The chemical problem at this site was to cover a strip of nonpolar side chains on neighbouring helices while accommodating the charged and polar groups along its edges. The target was the exodeoxyribonuclease 7 small subunit from Chloroflexota, possibly just one domain of it, and the binder was an 85-residue minibinder. All structures and binding changes here were predicted computationally, and none was observed experimentally.

Target sequence: MSDTSANSFDGLSFEDAYTELEKLVARLESGELTLEQSVDVFERGRGLTAYCQQLLDAASLRVDQIADDGGLSPHA

Starting binder: MSELLKKAIEALKEEAESAKDPELAEIVAEGVSEAQEMINTSNNPKLAAILLKLAATFFKNAGFDDLDETLDELFEELMKELEEQ

Co-folded model of the target and the binder:
Amino acid sequence: MSDTSANSFDGLSFEDAYTELEKLVARLESGELTLEQSVDVFERGRGLTAYCQQLLDAASLRVDQIADDGGLSPHA
Amino acid sequence: MSELLKKAIEALKEEAESAKDPELAEIVAEGVSEAQEMINTSNNPKLAAILLKLAATFFKNAGFDDLDETLDELFEELMKELEEQ
């Protein structure tokens, strides 16, 4: 059974993902990582940032769908 | 805030272009491009700021400590303002 959950962020709330991002920044700042580990941490941080963006986009889309019924009536 | 983010993006792009290691420069440039897109297409300055912080910190950790001291202060102010909102 392949374990793909390491690169998927299923179940993380926005707050949890943001907290993980801050931890990754702290790891980079510690200076304890090798260059290869630093690349891995940076790539993970990019993935978490994209995940956070997807969560915010999904929430914004729900608001737009509600508003479209009332906000986009260009009968004029 | 948006002005601070634009300055940070420009500073990181310049450092990436002058980096001696093109693989590391490309890795950072990808992160900066993602932050730029976040600013341009959505109103998520917090995400853009932390992604830029990751990129700047990665450069410093990789030994590319040519970043301007002003840039360090800029990121400190960005993160402080985001935490206090």
């Amino acid at each position: 059974m392949s374990d793909t959950s390491a690169n998927s962020f299923d179940g993380l709330s926005f707050e949890d993902a943001y907290t993980e991002l801050e931890k990754l920044v702290a790891r980079l700042e510690s200076g304890e990582l090798t260059l290869e580990q630093s690349v891995d941490v940076f790539e993970r941080g990019r993935g978490l940032t994209a995940y956070c963006q997807q969560l915010l986009d999904a929430a914004s889309l729900r608001v737009d769908q509600i508003a479209d019924d009332g906000g986009l009536s260009p009968h004029a | 805030m948006s002005e601070l983010l634009k300055k940070a993006i420009e500073a990181l792009k310049e450092e990436a272009e002058s980096a001696k290691d093109p693989e590391l420069a490309e890795i950072v440039a990808e992160g900066v491009s993602e932050a730029q897109e976040m600013i341009n297409t959505s109103n998520n300055p917090k995400l853009a700021a932390i992604l830029l912080k990751l990129a700047a910190t990665f450069f410093k950790n990789a030994g590319f400590d040519d970043l301007d001291e002003t840039l360090d202060e800029l990121f400190e102010e960005l993160m402080k303002e985001l935490e206090e909102q």

In the starting model, the binder's third helix lay along target Y18, L21, V25, L28 and F42, while its second helix reached target V39, R46, T49 and Q53. Every mutation below was in the binder, and each variant was compared with its parent, the best design up to that point.

Against the starting design, L24I/I27M/T57S was predicted to give a better binder, and it became the parent. On the second helix, position 24 still only grazed target L35, and M27 covered target V39 and F42 as isoleucine had. On the third, S57 kept target L28 but lost E29. Binder F58 gained L28, and binder E30 no longer sat near the like-charged target E43. Closer packing and less repulsion may have helped, though no single mutation could be credited.

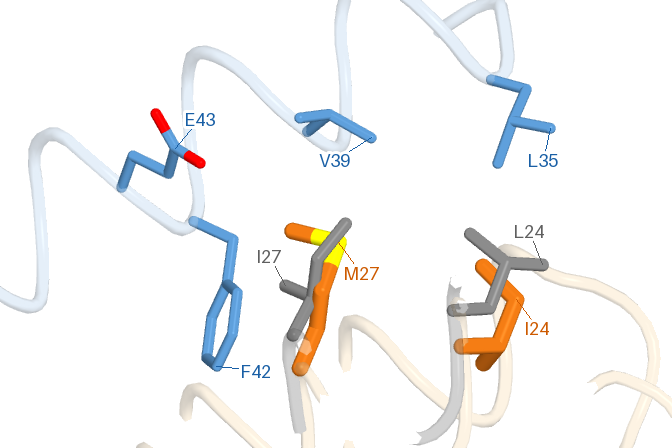
I27M and L24I near target L35, V39, F42 and E43, with old side chains gray, new ones orange and target residues blue. Only one of the repeated predictions is pictured each time, with dashes for its possible hydrogen bonds; the discussion ignores those that don't recur across predictions.

With I50W/F58Y, predicted affinity held, and the parent stayed. W50 kept the isoleucine's contacts with target Y18, L21 and E22, adding V25 and a hydrogen bond to Y18. Y58 lay against target L28, S38, V39 and F42, as phenylalanine had. Binder S42 gained a hydrogen bond to target D57, but M27 lost target V39. Both larger rings apparently fitted without net benefit.

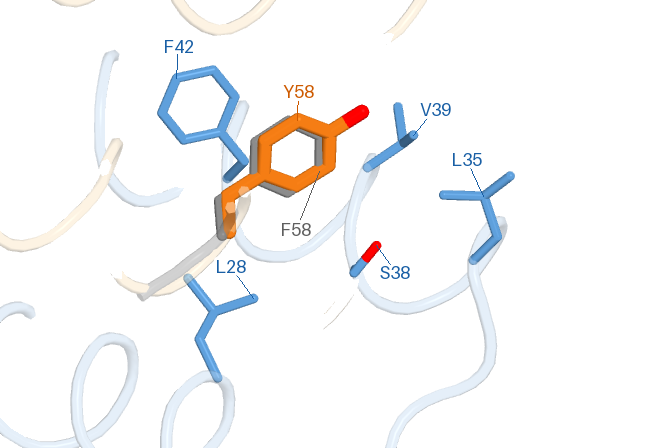
F58Y with target L28, L35, S38, V39 and F42.

In modelled binding, the I50L/N61K variant was essentially unchanged and was not kept. L50 met the same target residues as isoleucine. N61 had only brushed the target, whereas K61 rested on target L33 and hydrogen-bonded to the backbone of G31 and L33. Binder F58 lost target L28, which may have offset those additions.

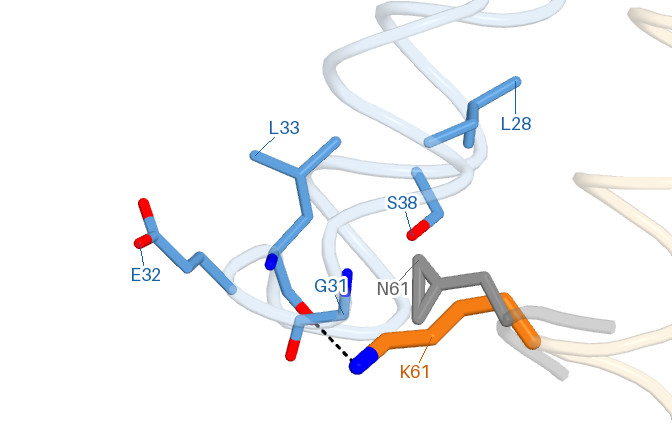
N61K with target L28, G31, E32, L33 and S38.

The predicted effect of G31Q/F58Q on binding was severely detrimental, and the variant was dropped. No reliable complex emerged, so its contacts were unknown. In the parent, binder G31 lay close to target F42 and R46, and F58 filled a largely nonpolar patch. A polar amide would probably replace that ring poorly, and glutamine at 31 may also have crowded the interface.

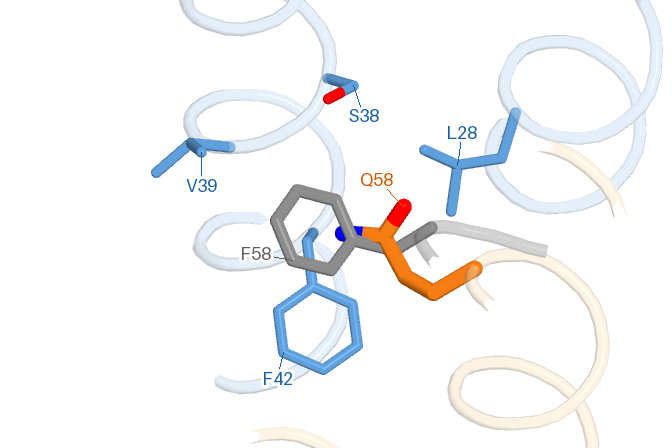
F58Q with target L28, S38, V39 and F42.

For M27Y/L54W/N61I, the affinity prediction fell sharply, so the parent stood. This variant also lacked a trustworthy binding mode. Binder L54 had sat centrally among target L24, V25, L28, F42 and G45, where tryptophan may have been too large. The added bulk at 27 or the loss of a polar group at 61 could also have contributed.

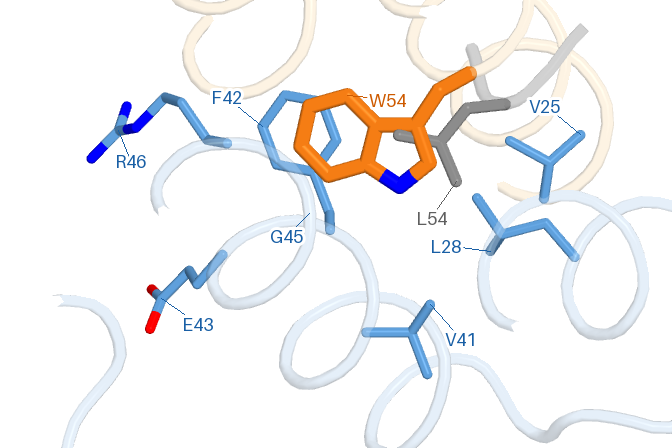
L54W with target V25, L28, V41, F42, E43, G45 and R46.

Relative to the parent, K46L/K53D/F58W was predicted to make a far poorer binder and was discarded. Its placement on the target was uncertain. Binder K46 had hardly touched target Y18, but K53 had lain on target V25 and formed a salt bridge with E29. Aspartate would turn that attraction into repulsion, while tryptophan might overfill the space at 58.

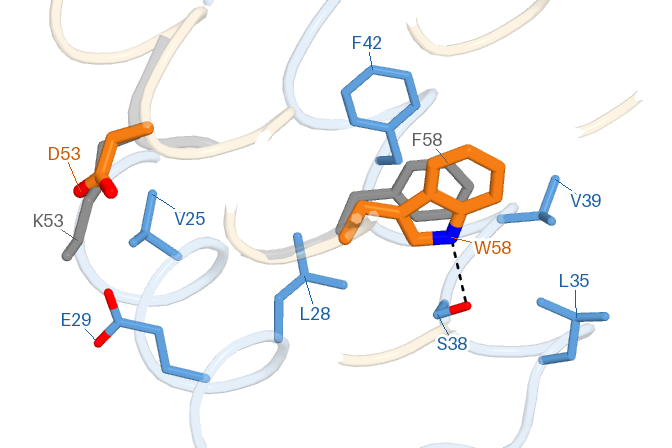
F58W and K53D with target V25, L28, E29, L35, S38, V39 and F42.

As a result of K46Y/F58W, computed affinity decreased greatly, and the parent remained. Again the complex could not be modelled with confidence, although binder K53 was intact. Tryptophan at 58 was therefore a likely culprit, but both variants carrying it had also lost K46.

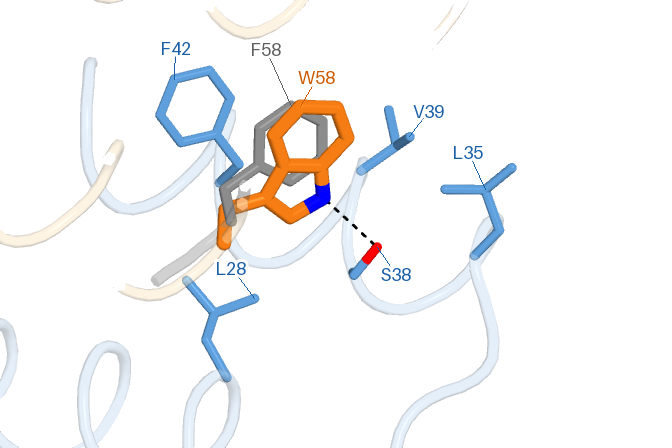
F58W with target L28, L35, S38, V39 and F42.

The S42Q/A55F variant was impaired in predicted binding and was set aside. On the second helix, Q42 traded the serine's hydrogen bond to target Q53 for packing there and a hydrogen bond to D57. On the third, F55 met target F42 as alanine had. Binder I24 and N61 gained contacts with target L35 and S38, respectively. The contacts did not explain the decline, though a ring in place of a methyl group may have strained the fit.

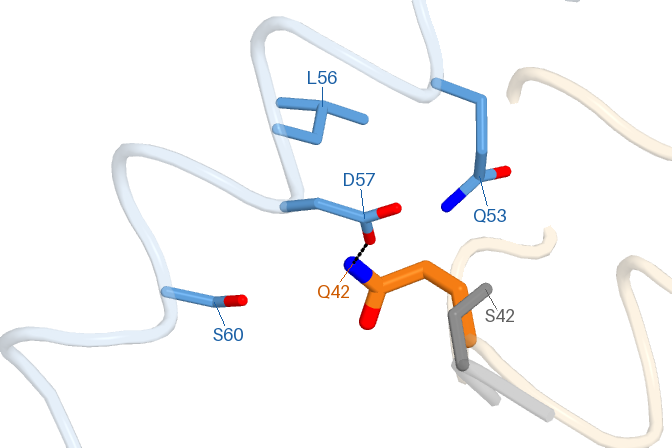
S42Q with target Q53, L56, D57 and S60, the old binder overlaid on the new pose.

The computed effect of E34Q/L51I was neutral, and neither mutation was retained. Q34 replaced the salt bridge to target R46 with a hydrogen bond, and I51 lay against target R46 and T49 like leucine. This suggested that a neutral acceptor could serve the arginine about as well as a carboxylate.

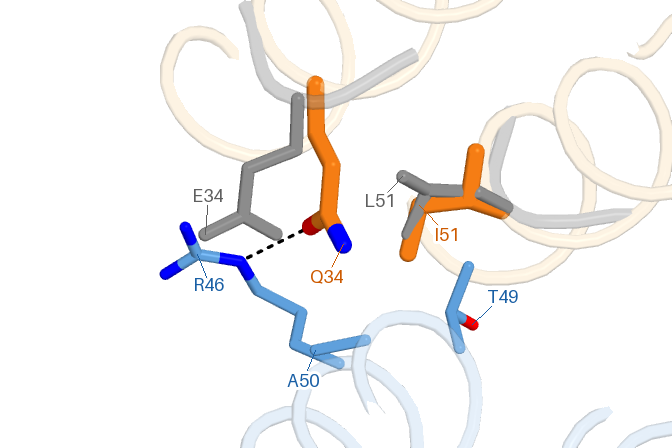
L51I and E34Q with target R46, T49 and A50.

With E34W/L47Y/F58L, the affinity prediction dropped steeply, leaving the parent in place. W34 gave up the salt bridge to target R46 and touched A50. Y47 kept target C52 and L56 but exchanged T49 and Q53 for F14. L58 retained only target S38 and F42, while binder L54 lost target L28 and A55 lost F42. New hydrogen bonds from binder N61 apparently could not compensate for the missing charge pair and thinner central packing.

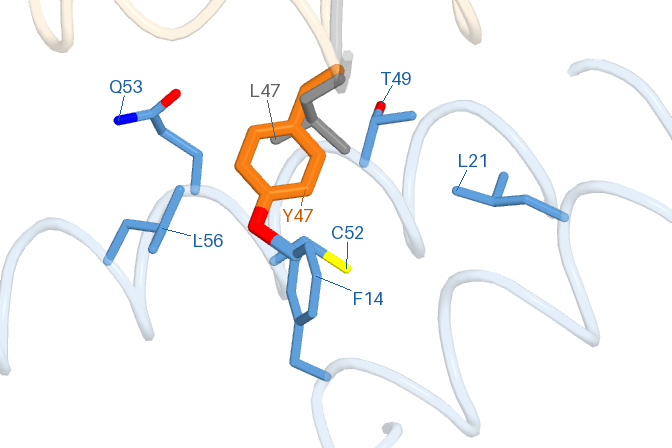
L47Y with target F14, L21, T49, C52, Q53 and L56.

Compared with the parent, M1S/I50L was predicted to yield a better binder, and it became the new parent. Position 1 made no lasting target contact with either side chain, and L50 covered target Y18, L21 and E22 as before. Leucine may have suited the helix or the surface better, but I50L had brought no gain alongside N61K, and the contacts left the improvement unexplained.

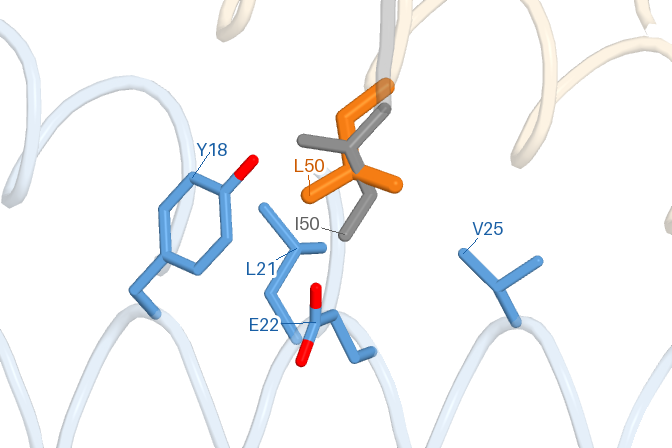
I50L with target Y18, L21, E22 and V25.

Following M38V/T41R, predicted affinity increased, and both second-helix mutations were carried forward. V38 only skimmed target T49 and Q53, whereas methionine had packed against T49. T41 had made no steady contact, but R41 lay along target Q53 and formed a salt bridge with D57. Binder S42 gained target L56, N61 hydrogen-bonded to target S38, and L47 lost target Q53. The new charge pair was a plausible cause, though it was not tested alone.

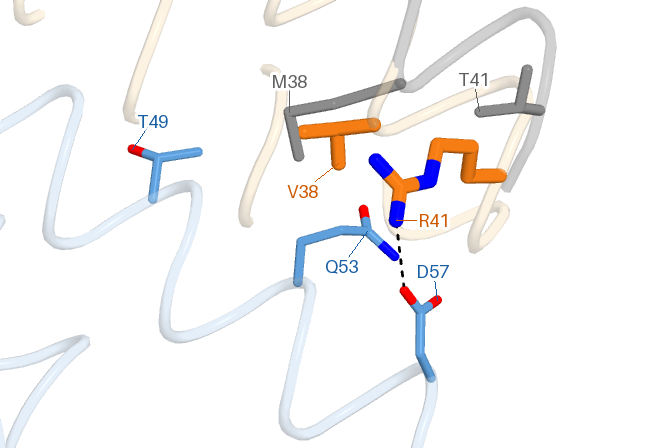
M38V and T41R with target T49, Q53 and D57.

Modelled binding of the N43G/N61H variant was about the same, so the parent stayed. Loop position 43 remained out of steady contact. H61 preserved the hydrogen bond to target S38, added one to the L33 backbone and touched G31, while binder L54 lost target L21. As with lysine, extra contacts at this edge came without net gain.

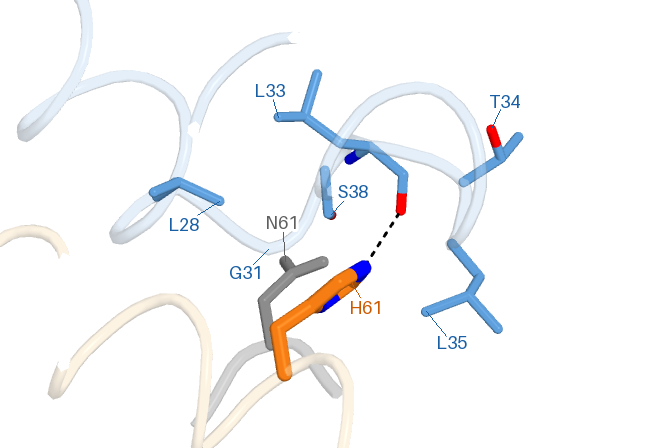
N61H with target L28, G31, L33, T34, L35 and S38.

The expected effect of E3R/I39L on binding was neutral, and the variant was not adopted. Neither position, on the first and second helices respectively, engaged the target steadily before or after, which probably explained why even a charge reversal mattered little.

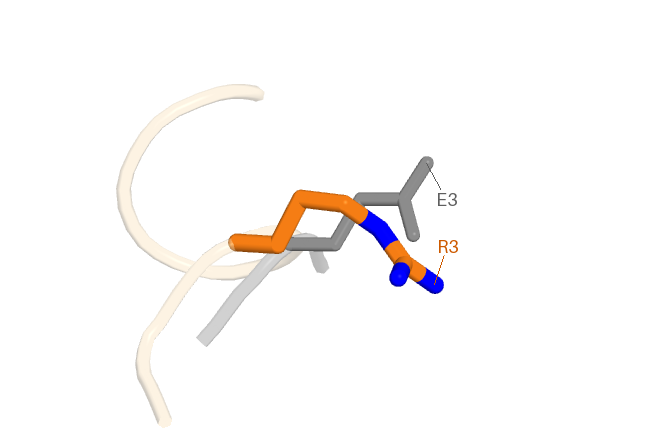
E3R, with no target residue close enough to be drawn.

For E34M/V38T, the affinity prediction went down, and the parent was kept. M34 lay against target R46, T49 and A50 but lost the salt bridge. T38 remained as marginal as valine, and binder N61 gained a hydrogen bond to the target L33 backbone. Unlike glutamine, methionine offered the arginine no good hydrogen-bond partner, a likely reason for the decline.

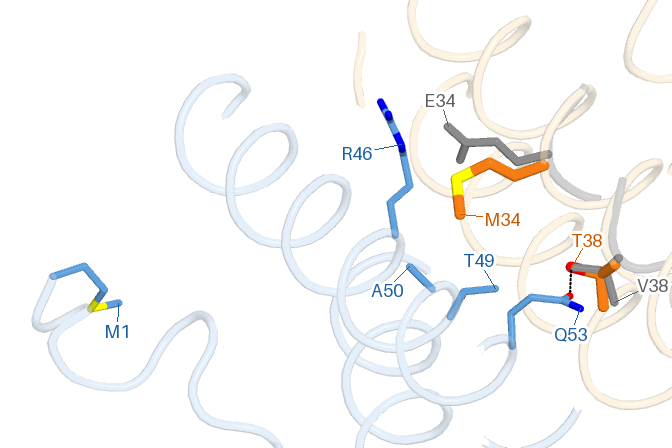
E34M and V38T with target M1, R46, T49, A50 and Q53.

Against the parent, G31Q/N61H/D66R was predicted to leave a poorer binder and was dropped. Where glycine had grazed target F42, Q31 pressed against F42 and R46 and hydrogen-bonded to R46 and T49. H61 again bonded to target S38 and L33, and position 66 stayed clear. Binder E34 and L47 gained contacts, but M27 lost target V39, and R41 and S42 both lost target Q53. Since N61H had been tolerated earlier, Q31 may have wedged the second helix out of position.

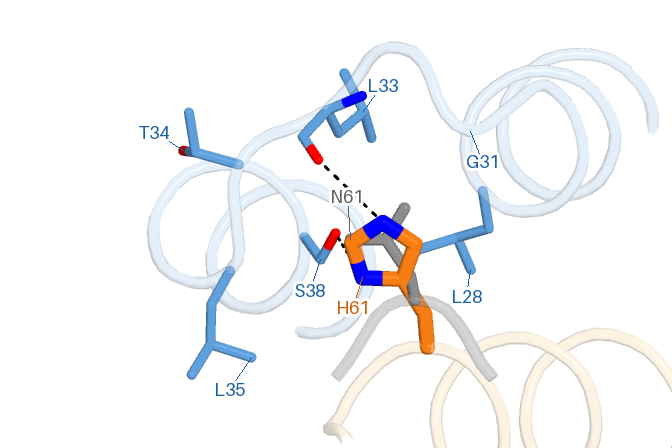
N61H with target L28, G31, L33, T34, L35 and S38.

As a result of E34K/K53L, computed affinity decreased sharply, and the parent stood. K34 hydrogen-bonded to target Q53 instead of pairing with R46, and binder R41 and S42 lost their hold on Q53. L53 kept target V25 but could not pair with E29. Removing both salt bridges while placing a positive charge near an arginine probably accounted for the loss.

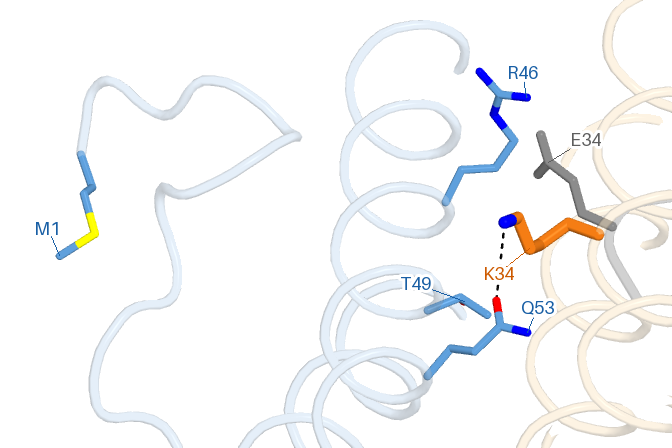
E34K with target M1, R46, T49 and Q53.

The best design overall carried M1S/L24I/I27M/M38V/T41R/I50L/T57S. It had a confidently modelled interface and was predicted to bind far better than the starting design.

Final binder: SSELLKKAIEALKEEAESAKDPEIAEMVAEGVSEAQEVINRSNNPKLAALLLKLAASFFKNAGFDDLDETLDELFEELMKELEEQ

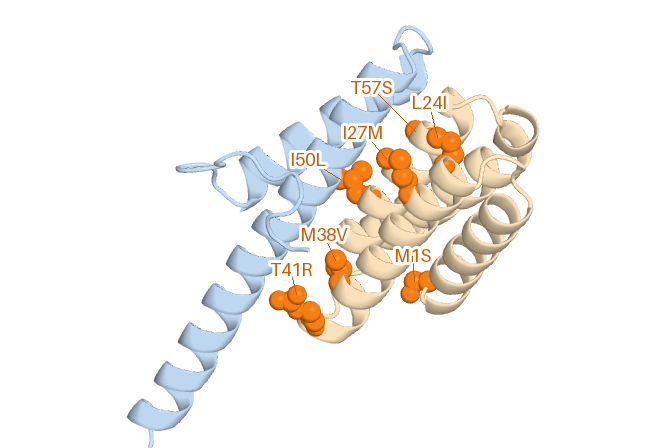
The whole final complex, with the target pale blue, the binder pale orange and side chains that differ from the start as orange spheres.

The predictions favored a closely fitted nonpolar centre. Binder L54 sat among target L21, L24, V25, L28, F42 and G45, with F58 beside it against S38, V39 and F42. Binder M27, L47, L50 and L51 extended that surface. Tyrosine appeared acceptable at 58, but variants with glutamine, leucine or tryptophan there, or tryptophan at 54, fared far worse. Small residues seemed preferable at 31 and 55, beside target F42.

Around the edge, the predictions favored complementary polar groups: binder K53 for target E29, R41 for D57, S42 for Q53, and E30 and E34 for R46. Glutamine could stand in at 34, whereas variants with nonpolar or positive residues there declined, as did those lacking K53. Position 61, near target S38, tolerated asparagine, lysine or histidine. Because mutations always came in combination, these preferences were inferences, but together they argued against crowding the centre, mismatching charges or adding contacts at the expense of existing ones.